User: The target is a phospholipase/carboxylesterase/thioesterase domain-containing protein from Flavobacteriales.

Target sequence: MSLFYSVQAPETITENTRAIFYIHGYGSNEQDLLALTQDLPKDILHVSFRGRFPVEMSGGYAWYDINFNHPEEYFHKEQAVESLNALLNAFVEIQKKYGIKDGNISLCGFSQGGILAYALAFKNPHLFSKIACMSAYPEEKLLNDIPKDRKKLNQLRFFISHGTDDAIIPIEWGKKGADLLYDLSCYFTFREYMFGHGINQKNYIDLVEFLSNA

Starting minibinder: VELDLRLPADEEDGVPATRLEAEDEDDSRLIRRAERLVDEILDAYRYGEDPEEKAEEFRDRYADEVDLDAEFDVDEDGDVLFSATLTPRRR

Computed backbone of the complex, before any changes:
Amino acid sequence: MSLFYSVQAPETITENTRAIFYIHGYGSNEQDLLALTQDLPKDILHVSFRGRFPVEMSGGYAWYDINFNHPEEYFHKEQAVESLNALLNAFVEIQKKYGIKDGNISLCGFSQGGILAYALAFKNPHLFSKIACMSAYPEEKLLNDIPKDRKKLNQLRFFISHGTDDAIIPIEWGKKGADLLYDLSCYFTFREYMFGHGINQKNYIDLVEFLSNA
Amino acid sequence: VELDLRLPADEEDGVPATRLEAEDEDDSRLIRRAERLVDEILDAYRYGEDPEEKAEEFRDRYADEVDLDAEFDVDEDGDVLFSATLTPRRR
């Protein structure tokens, strides 16, 4: 299943070109996180993916359906797995098309997209270097493929962040991400902001710095 | 900024665990200093150098910017446990 995605390519692509892949939140679209690219190095390939399922109320898209009143009680696992597989297929296709090497891909996911970023990072860690999971948590129902050999995760660096006043995904769920990463011996920074569900100015600045460096 | 590291006793097969946590009031410069400390501790561990000595060198190097409150302990398995709090220096 192919995904719609938007590409911002650098003027020159070499064997050392890094890519950043963006995964938006529920009800948003592929344009949401692209505002970051104006402040990132000009030699990066940016690819922002659009969710598979239209959300009529917002005019945007989702990766899987959820019950917003009780997200702990329902999420559409089959849709989530289909979206993960579609993303991985697209990643490999883009790597081939633009010559992006394993280990040169960073993921930037917000909310539902951040939940998927955890799963993508653990399923195929060799593809990635940096993983940003914002306002998200590790959904254990999607994490059946965590490598038993922790050394396979050694090259990953995580930036995980959360608003202290997030009324959509309580910060305690985000902190489960920090606990999991520590248990898996991953290198991560957990960053809190006095904010709700979203990316405020401090979050934006820290994220740009994280993604800018190799 | 809070740091917790566990450095396994078996350096050849061990995988260090690293936690860096920052709150809203911690600015980006303080976070970058904390990340530098983590990298220096991990390098010391990887190359068989003394992580505690590296932490003291870091404290001296950035004494004008950062107050480093660090503690090293050894658990029953021989793993080194590093805990630290970095705060900005006033004045």
């Amino acid at each position: 299943m192919s995904l719609f995605y938007s590409v911002q390519a650098p003027e020159t692509i070499t064997e050392n070109t890094r890519a950043i892949f963006y995964i938006h939140g529920y009800g948003s679209n592929e344009q949401d996180l692209l505002a970051l690219t104006q402040d990132l190095p000009k030699d990066i390939l940016h690819v922002s993916f659009r969710g598979r399922f239209p959300v009529e109320m917002s005019g945007g898209y989702a990766w899987y359906d959820i019950n917003f009143n009780h997200p702990e009680e329902y999420f559409h696992k089959e849709q989530a797995v289909e979206s993960l597989n579609a993303l991985l297929n697209a990643f490999v296709e883009i790597q081939k098309k633009y010559g992006i090497k394993d280990g040169n891909i960073s993921l930037c996911g917000f909310s539902q997209g951040g939940i998927l970023a955890y799963a993508l990072a653990f399923k195929n860690p060799h593809l990635f270097s940096k993983i940003a999971c914002m306002s998200a948590y590790p959904e254990e129902k999607l994490l059946n493929d965590i490598p038993k050999d922790r050394k396979k995760l050694n090259q990953l660096r995580f930036f995980i962040s959360h608003g202290t006043d997030d009324a959509i995904i309580p910060i305690e769920w985000g902190k489960k991400g920090a606990d999991l990463l520590y248990d898996l011996s991953c290198y991560f920074t957990f960053r809190e902001y006095m904010f709700g569900h979203g990316i405020n100015q401090k979050n934006y600045i820290d994220l740009v710095e994280f993604l800018s460096n190799a | 900024v809070e740091l917790d590291l566990r450095l396994p006793a078996d350096e050849e097969d061990g995988v260090p665990a690293t936690r860096l946590e920052a709150e809203d009031e911690d600015d980006s410069r303080l976070i970058r200093r904390a990340e530098r400390l983590v990298d220096e501790i991990l390098d010391a561990y990887r190359y068989g150098e003394d992580p505690e000595e590296k932490a003291e060198e870091f404290r001296d190097r950035y004494a004008d910017e950062v107050d480093l409150d660090a503690e090293f302990d050894v658990d029953e398995d021989g793993d080194v446990l590093f805990s630290a709090t970095l705060t900005p220096r006033r004045r």

All structures here are models, so every effect on binding is a prediction, not a measurement.

With this binder as the baseline, what do A22→V and D39→W do?

Expert: Computed binding goes down. Binder V22 keeps alanine's backbone hydrogen bonds to target F190 and E192 and adds packing against R191. On the binder's helix, W39 gives up aspartate's salt bridge to target R157 and finds no lasting partner. Either substitution could be responsible.

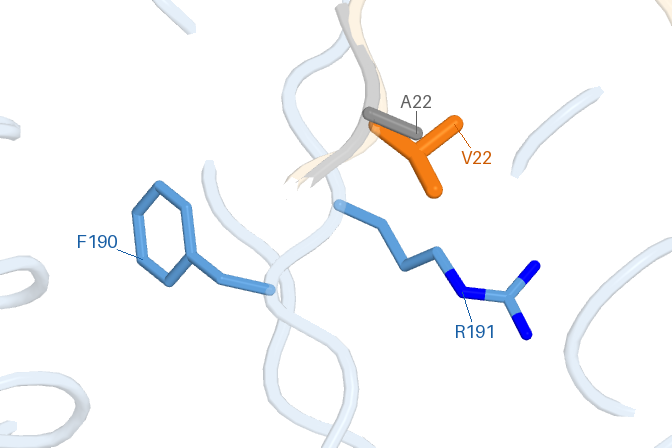
A22→V beside target F190 and R191, with the old side chain gray, the new one orange and target residues blue. Here and below, any dashes link polar atoms that lie close in one sampled model; the discussion ignores those that don't recur across predictions.

User: What about S28→P with E35→D?

Expert: Predicted affinity is far lower, and no reliable complex emerges. In the baseline, these helix residues hydrogen-bond to target D206 and T189, respectively. Proline lacks serine's hydroxyl, and aspartate may be too short to reach.

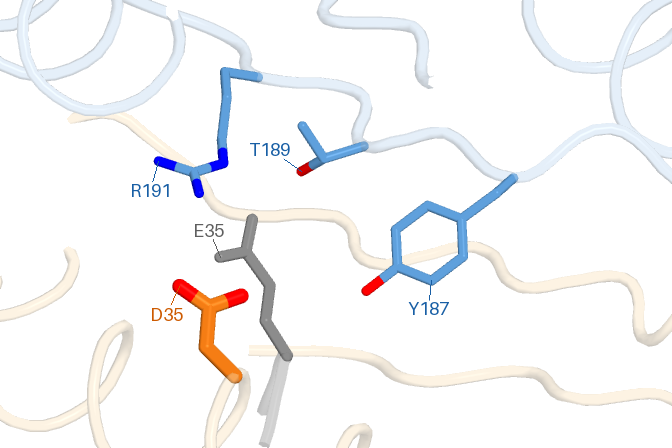
E35→D with target Y187, T189 and R191.

User: And A17→V alone?

Expert: The variant is expected to be a much weaker binder. A17, on the binder's second strand, nestles against target Y182 and S185. Valine leaves the binding mode uncertain, suggesting too little room for a branched side chain.

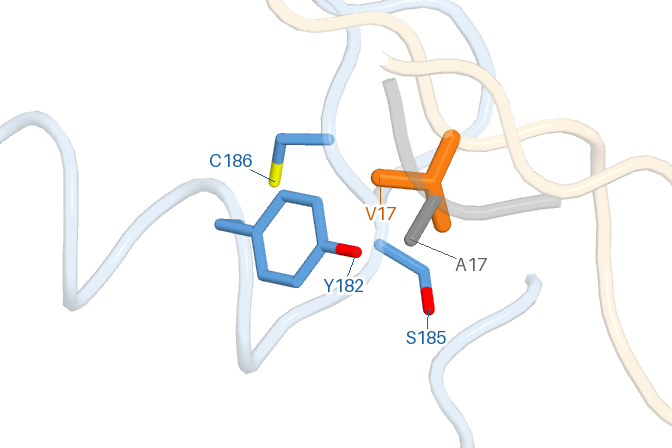
A17→V near target Y182, S185 and C186.

User: How do L20→F and I31→A fare?

Expert: They are predicted to bind far worse, with no dependable placement. Binder L20 pairs its backbone with target F188 and F190 and rests on T189, while I31 leans on target R191. Both hydrophobic contacts change at once, so the cause is unclear.

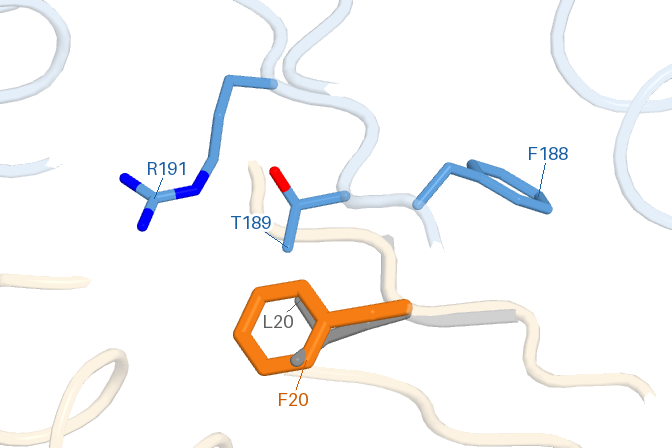
L20→F beside target F188, T189 and R191.

User: Suppose L20→F comes with E12→K?

Expert: Predicted affinity is lower. In a binder loop, K12 forms a backbone hydrogen bond to target K151, which glutamate only grazed, but it also brings like charges together. Binder F20 keeps target T189 and F190 while losing the backbone bond to F188.

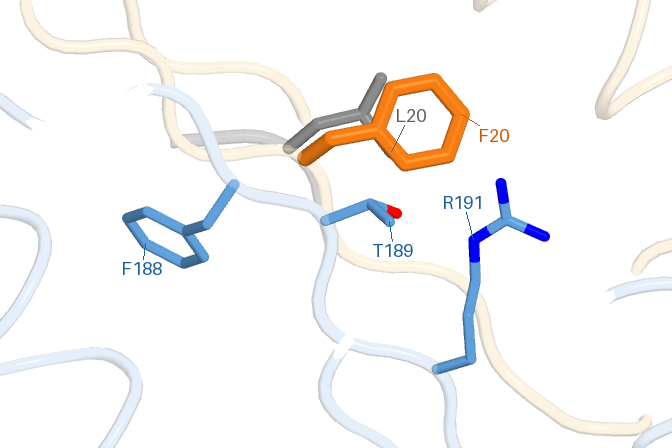
L20→F with target F188, T189 and R191.

User: What does D39→I do by itself?

Expert: Computed binding drops sharply, and the model cannot settle on a complex. Isoleucine cannot replace the salt bridge to target R157, which may explain the loss.

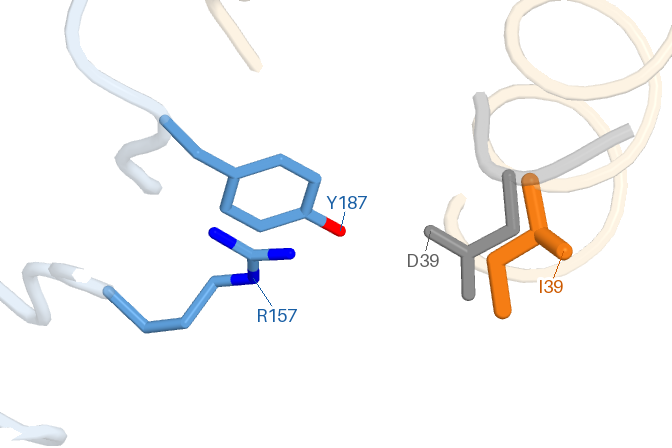
D39→I near target R157 and Y187.

User: And V15→Q with R19→M?

Expert: Predicted affinity is about the same, so the baseline stays. Binder Q15 trades valine's packing on target R150 and K151 for a hydrogen bond to N154. Binder M19 still lies against target Y182 and F188 but lacks arginine's salt bridge to D179. Gains and losses may cancel.

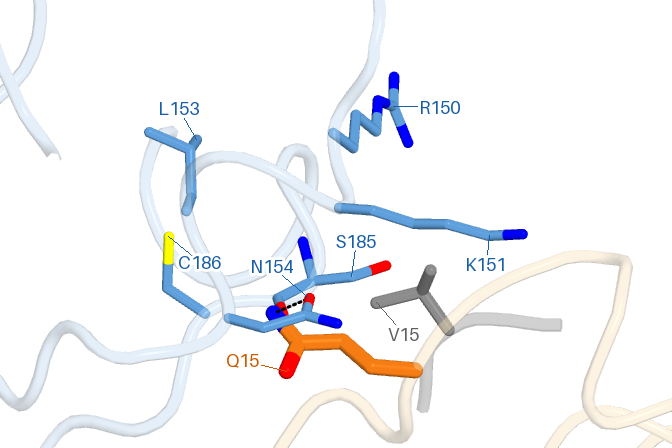
V15→Q among target R150, K151, L153, N154, S185 and C186.

User: What happens with E21→W and E23→Y?

Expert: This variant is predicted to bind far better and becomes the baseline. Where binder E21 touched only target F190, tryptophan spreads over K175, A178 and F190 and hydrogen-bonds to E192. Binder Y23 packs against target E192, replacing a backbone bond to R191. The rings probably bury more surface, and removing acids near E192 may ease repulsion, though their separate shares are unknown.

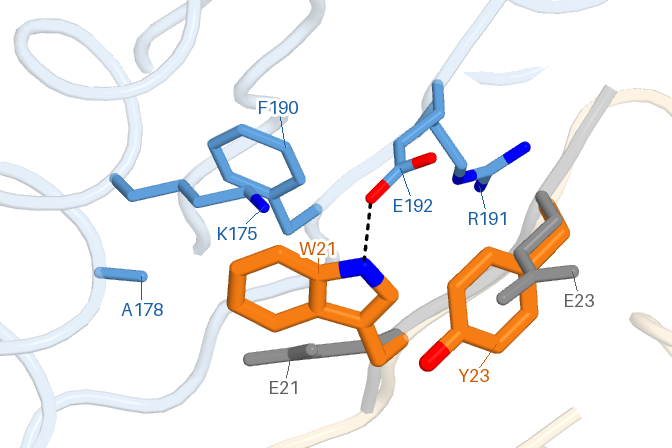
E21→W and E23→Y with target K175, A178, F190, R191 and E192.

User: On that baseline, what about L5→V and D26→E?

Expert: Computed binding is essentially unchanged, and neither is kept. Binder L5 only brushed target Y182, and valine makes no consistent contact. Loop position 26 switches its backbone hydrogen bond from target K202 to R191.

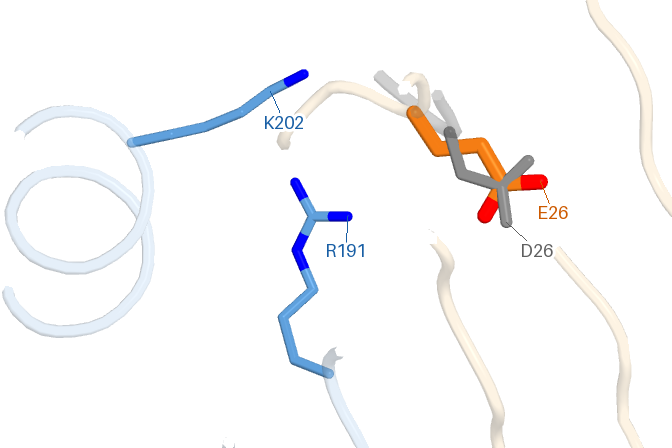
D26→E with target R191 and K202.

User: And A22→V with Y23→K?

Expert: A weaker binder is expected. Binder K23 replaces ring packing with a salt bridge to target E192, V22 again touches target R191, and binder W21 loses target A178. Charge pairing may be a poor substitute for the ring, but valine could also be the cause.

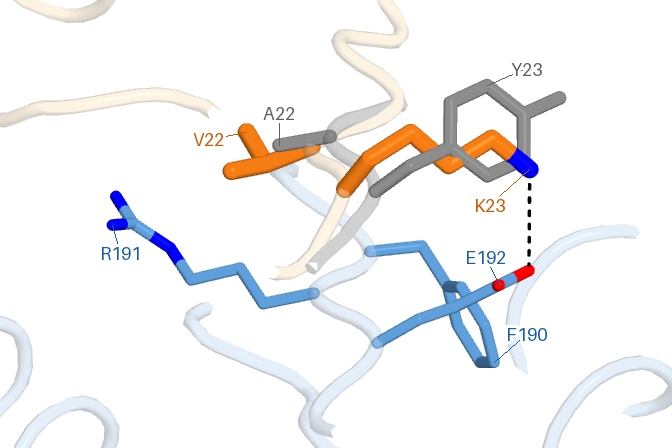
A22→V and Y23→K beside target F190, R191 and E192.

User: How about A17→G with D39→L?

Expert: Predicted affinity falls steeply. Without alanine's methyl, binder G17 loses target Y182 and hardly reaches S185, and its flexibility may loosen the strand. Binder D39 only skims target Y187 in this baseline, and leucine holds no contact, so a lost salt bridge cannot explain this drop.

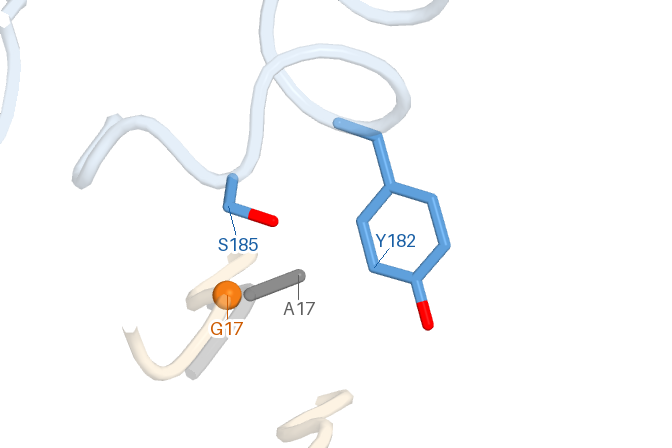
A17→G next to target Y182 and S185.

User: What does A22→K do?

Expert: Computed binding goes down greatly, leaving no trustworthy arrangement. Binder A22 pairs its backbone with target F190 and E192. A long, positive side chain beside target R191 plausibly disrupts that pairing through crowding or repulsion.

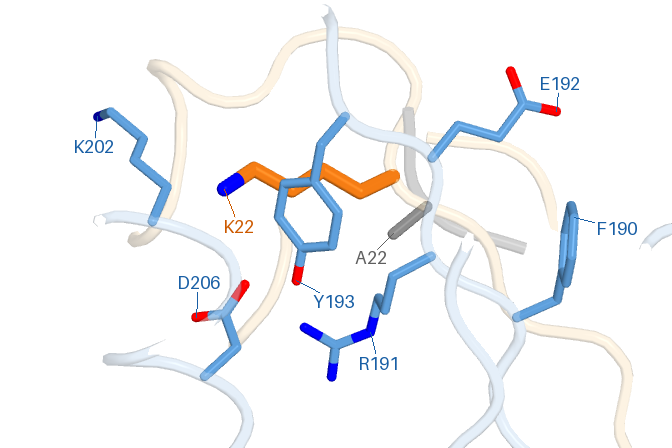
A22→K amid target F190, R191, E192, Y193, K202 and D206.

User: And L20→F together with D24→E?

Expert: Predicted affinity is higher, and both substitutions enter the baseline. Binder E24 retains aspartate's contacts with target E192, Y193 and M194, now packs against K202 and reaches N200 for a hydrogen bond. Binder F20 rests on target T189, as leucine did. The longer reach at 24 is a plausible cause, but neither substitution is tested alone.

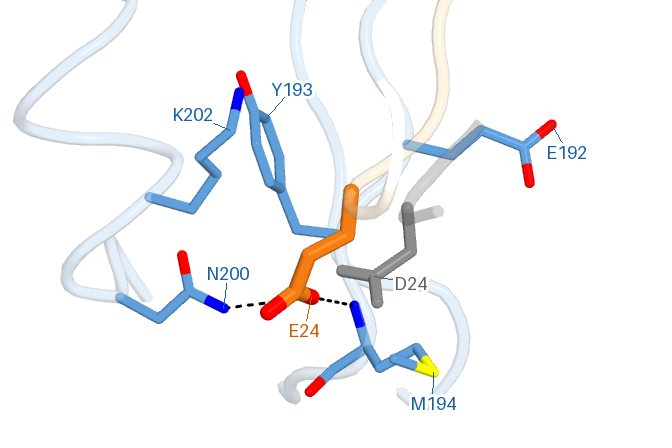
D24→E with target E192, Y193, M194, N200 and K202.

User: What about R19→A?

Expert: It is predicted to bind better and is carried forward. Alanine still packs against target Y182 and F188, giving up a salt bridge to D179 that comes and goes between models. Binder D4 now touches target Y182, and binder R6 hydrogen-bonds to Y182's backbone and S185, although binder W21 loses target K175 and E192. Removing bulk may let the binder's first strand approach.

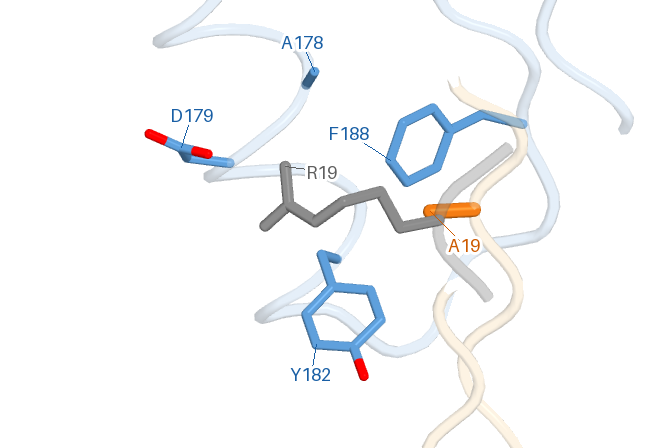
R19→A beside target A178, D179, Y182 and F188.

User: How do R6→Y and A22→D fare?

Expert: A far weaker binder is expected, with no credible docking. Tyrosine may not reproduce R6's hydrogen bonds to target Y182 and S185, while aspartate, a poor strand former, could unsettle the pairing with target F190 and E192.

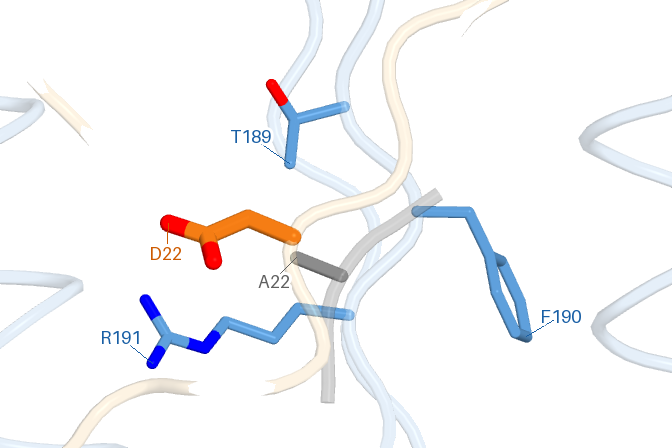
A22→D near target T189, F190 and R191, with the variant overlaid on the earlier design's pose.

User: And A19→M with E24→F?

Expert: Predicted affinity is much lower, and the binder's placement is unresolved. Methionine restores bulk beside target Y182 and F188, and phenylalanine cannot make glutamate's side-chain hydrogen bonds around target M194 and N200. Either could contribute.

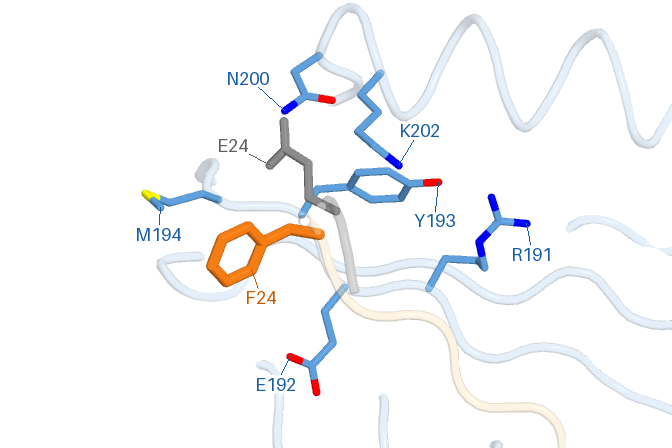
E24→F among target R191, E192, Y193, M194, N200 and K202.

User: What if E24→F comes with R6→I?

Expert: Computed binding goes far down. Binder I6 loses arginine's hydrogen bonds and scarcely meets target S185. Binder F24 packs on target T164 and M194 but loses Y193, N200 and K202, and binder V15 leaves target R150 and K151. Both ends of the interface appear to loosen.

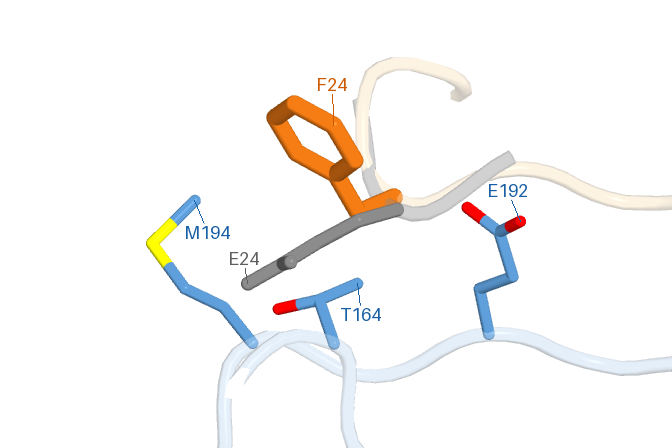
E24→F with target T164, E192 and M194, the old binder superimposed on the new pose.

User: Which design is best overall, and what does this target want?

Expert: The best carries R19→A, L20→F, E21→W, E23→Y and D24→E. It is predicted to bind far better than the start, with a confidently modeled interface.

Final sequence: VELDLRLPADEEDGVPATAFWAYEEDDSRLIRRAERLVDEILDAYRYGEDPEEKAEEFRDRYADEVDLDAEFDVDEDGDVLFSATLTPRRR

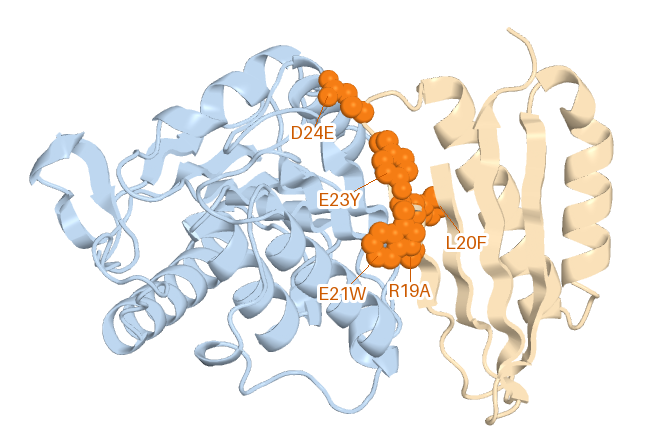
The final complex, with the target pale blue, the binder pale orange and side chains that differ from the start as orange spheres.

The predictions favor a binder strand, positions 18 to 24, that pairs its backbone with target C186, F188, F190 and E192. Along it, they favor aromatics: W21 over target A178, F188 and F190, and Y23 against E192, a gain seen only jointly. Binder F20 suits target Y187 and T189, though its own benefit is unproven.

Alanine is preferred at binder 17 and 19, against target Y182, and at 22, beside target R191. Polar side chains secure the ends: binder R6 at target Y182 and S185, D13 at K151, and E24 at M194 and N200.

The predictions argue against valine or glycine at binder 17, larger residues at 22, phenylalanine at 24 and hydrophobic replacements for D39, although several of these appear only alongside another substitution.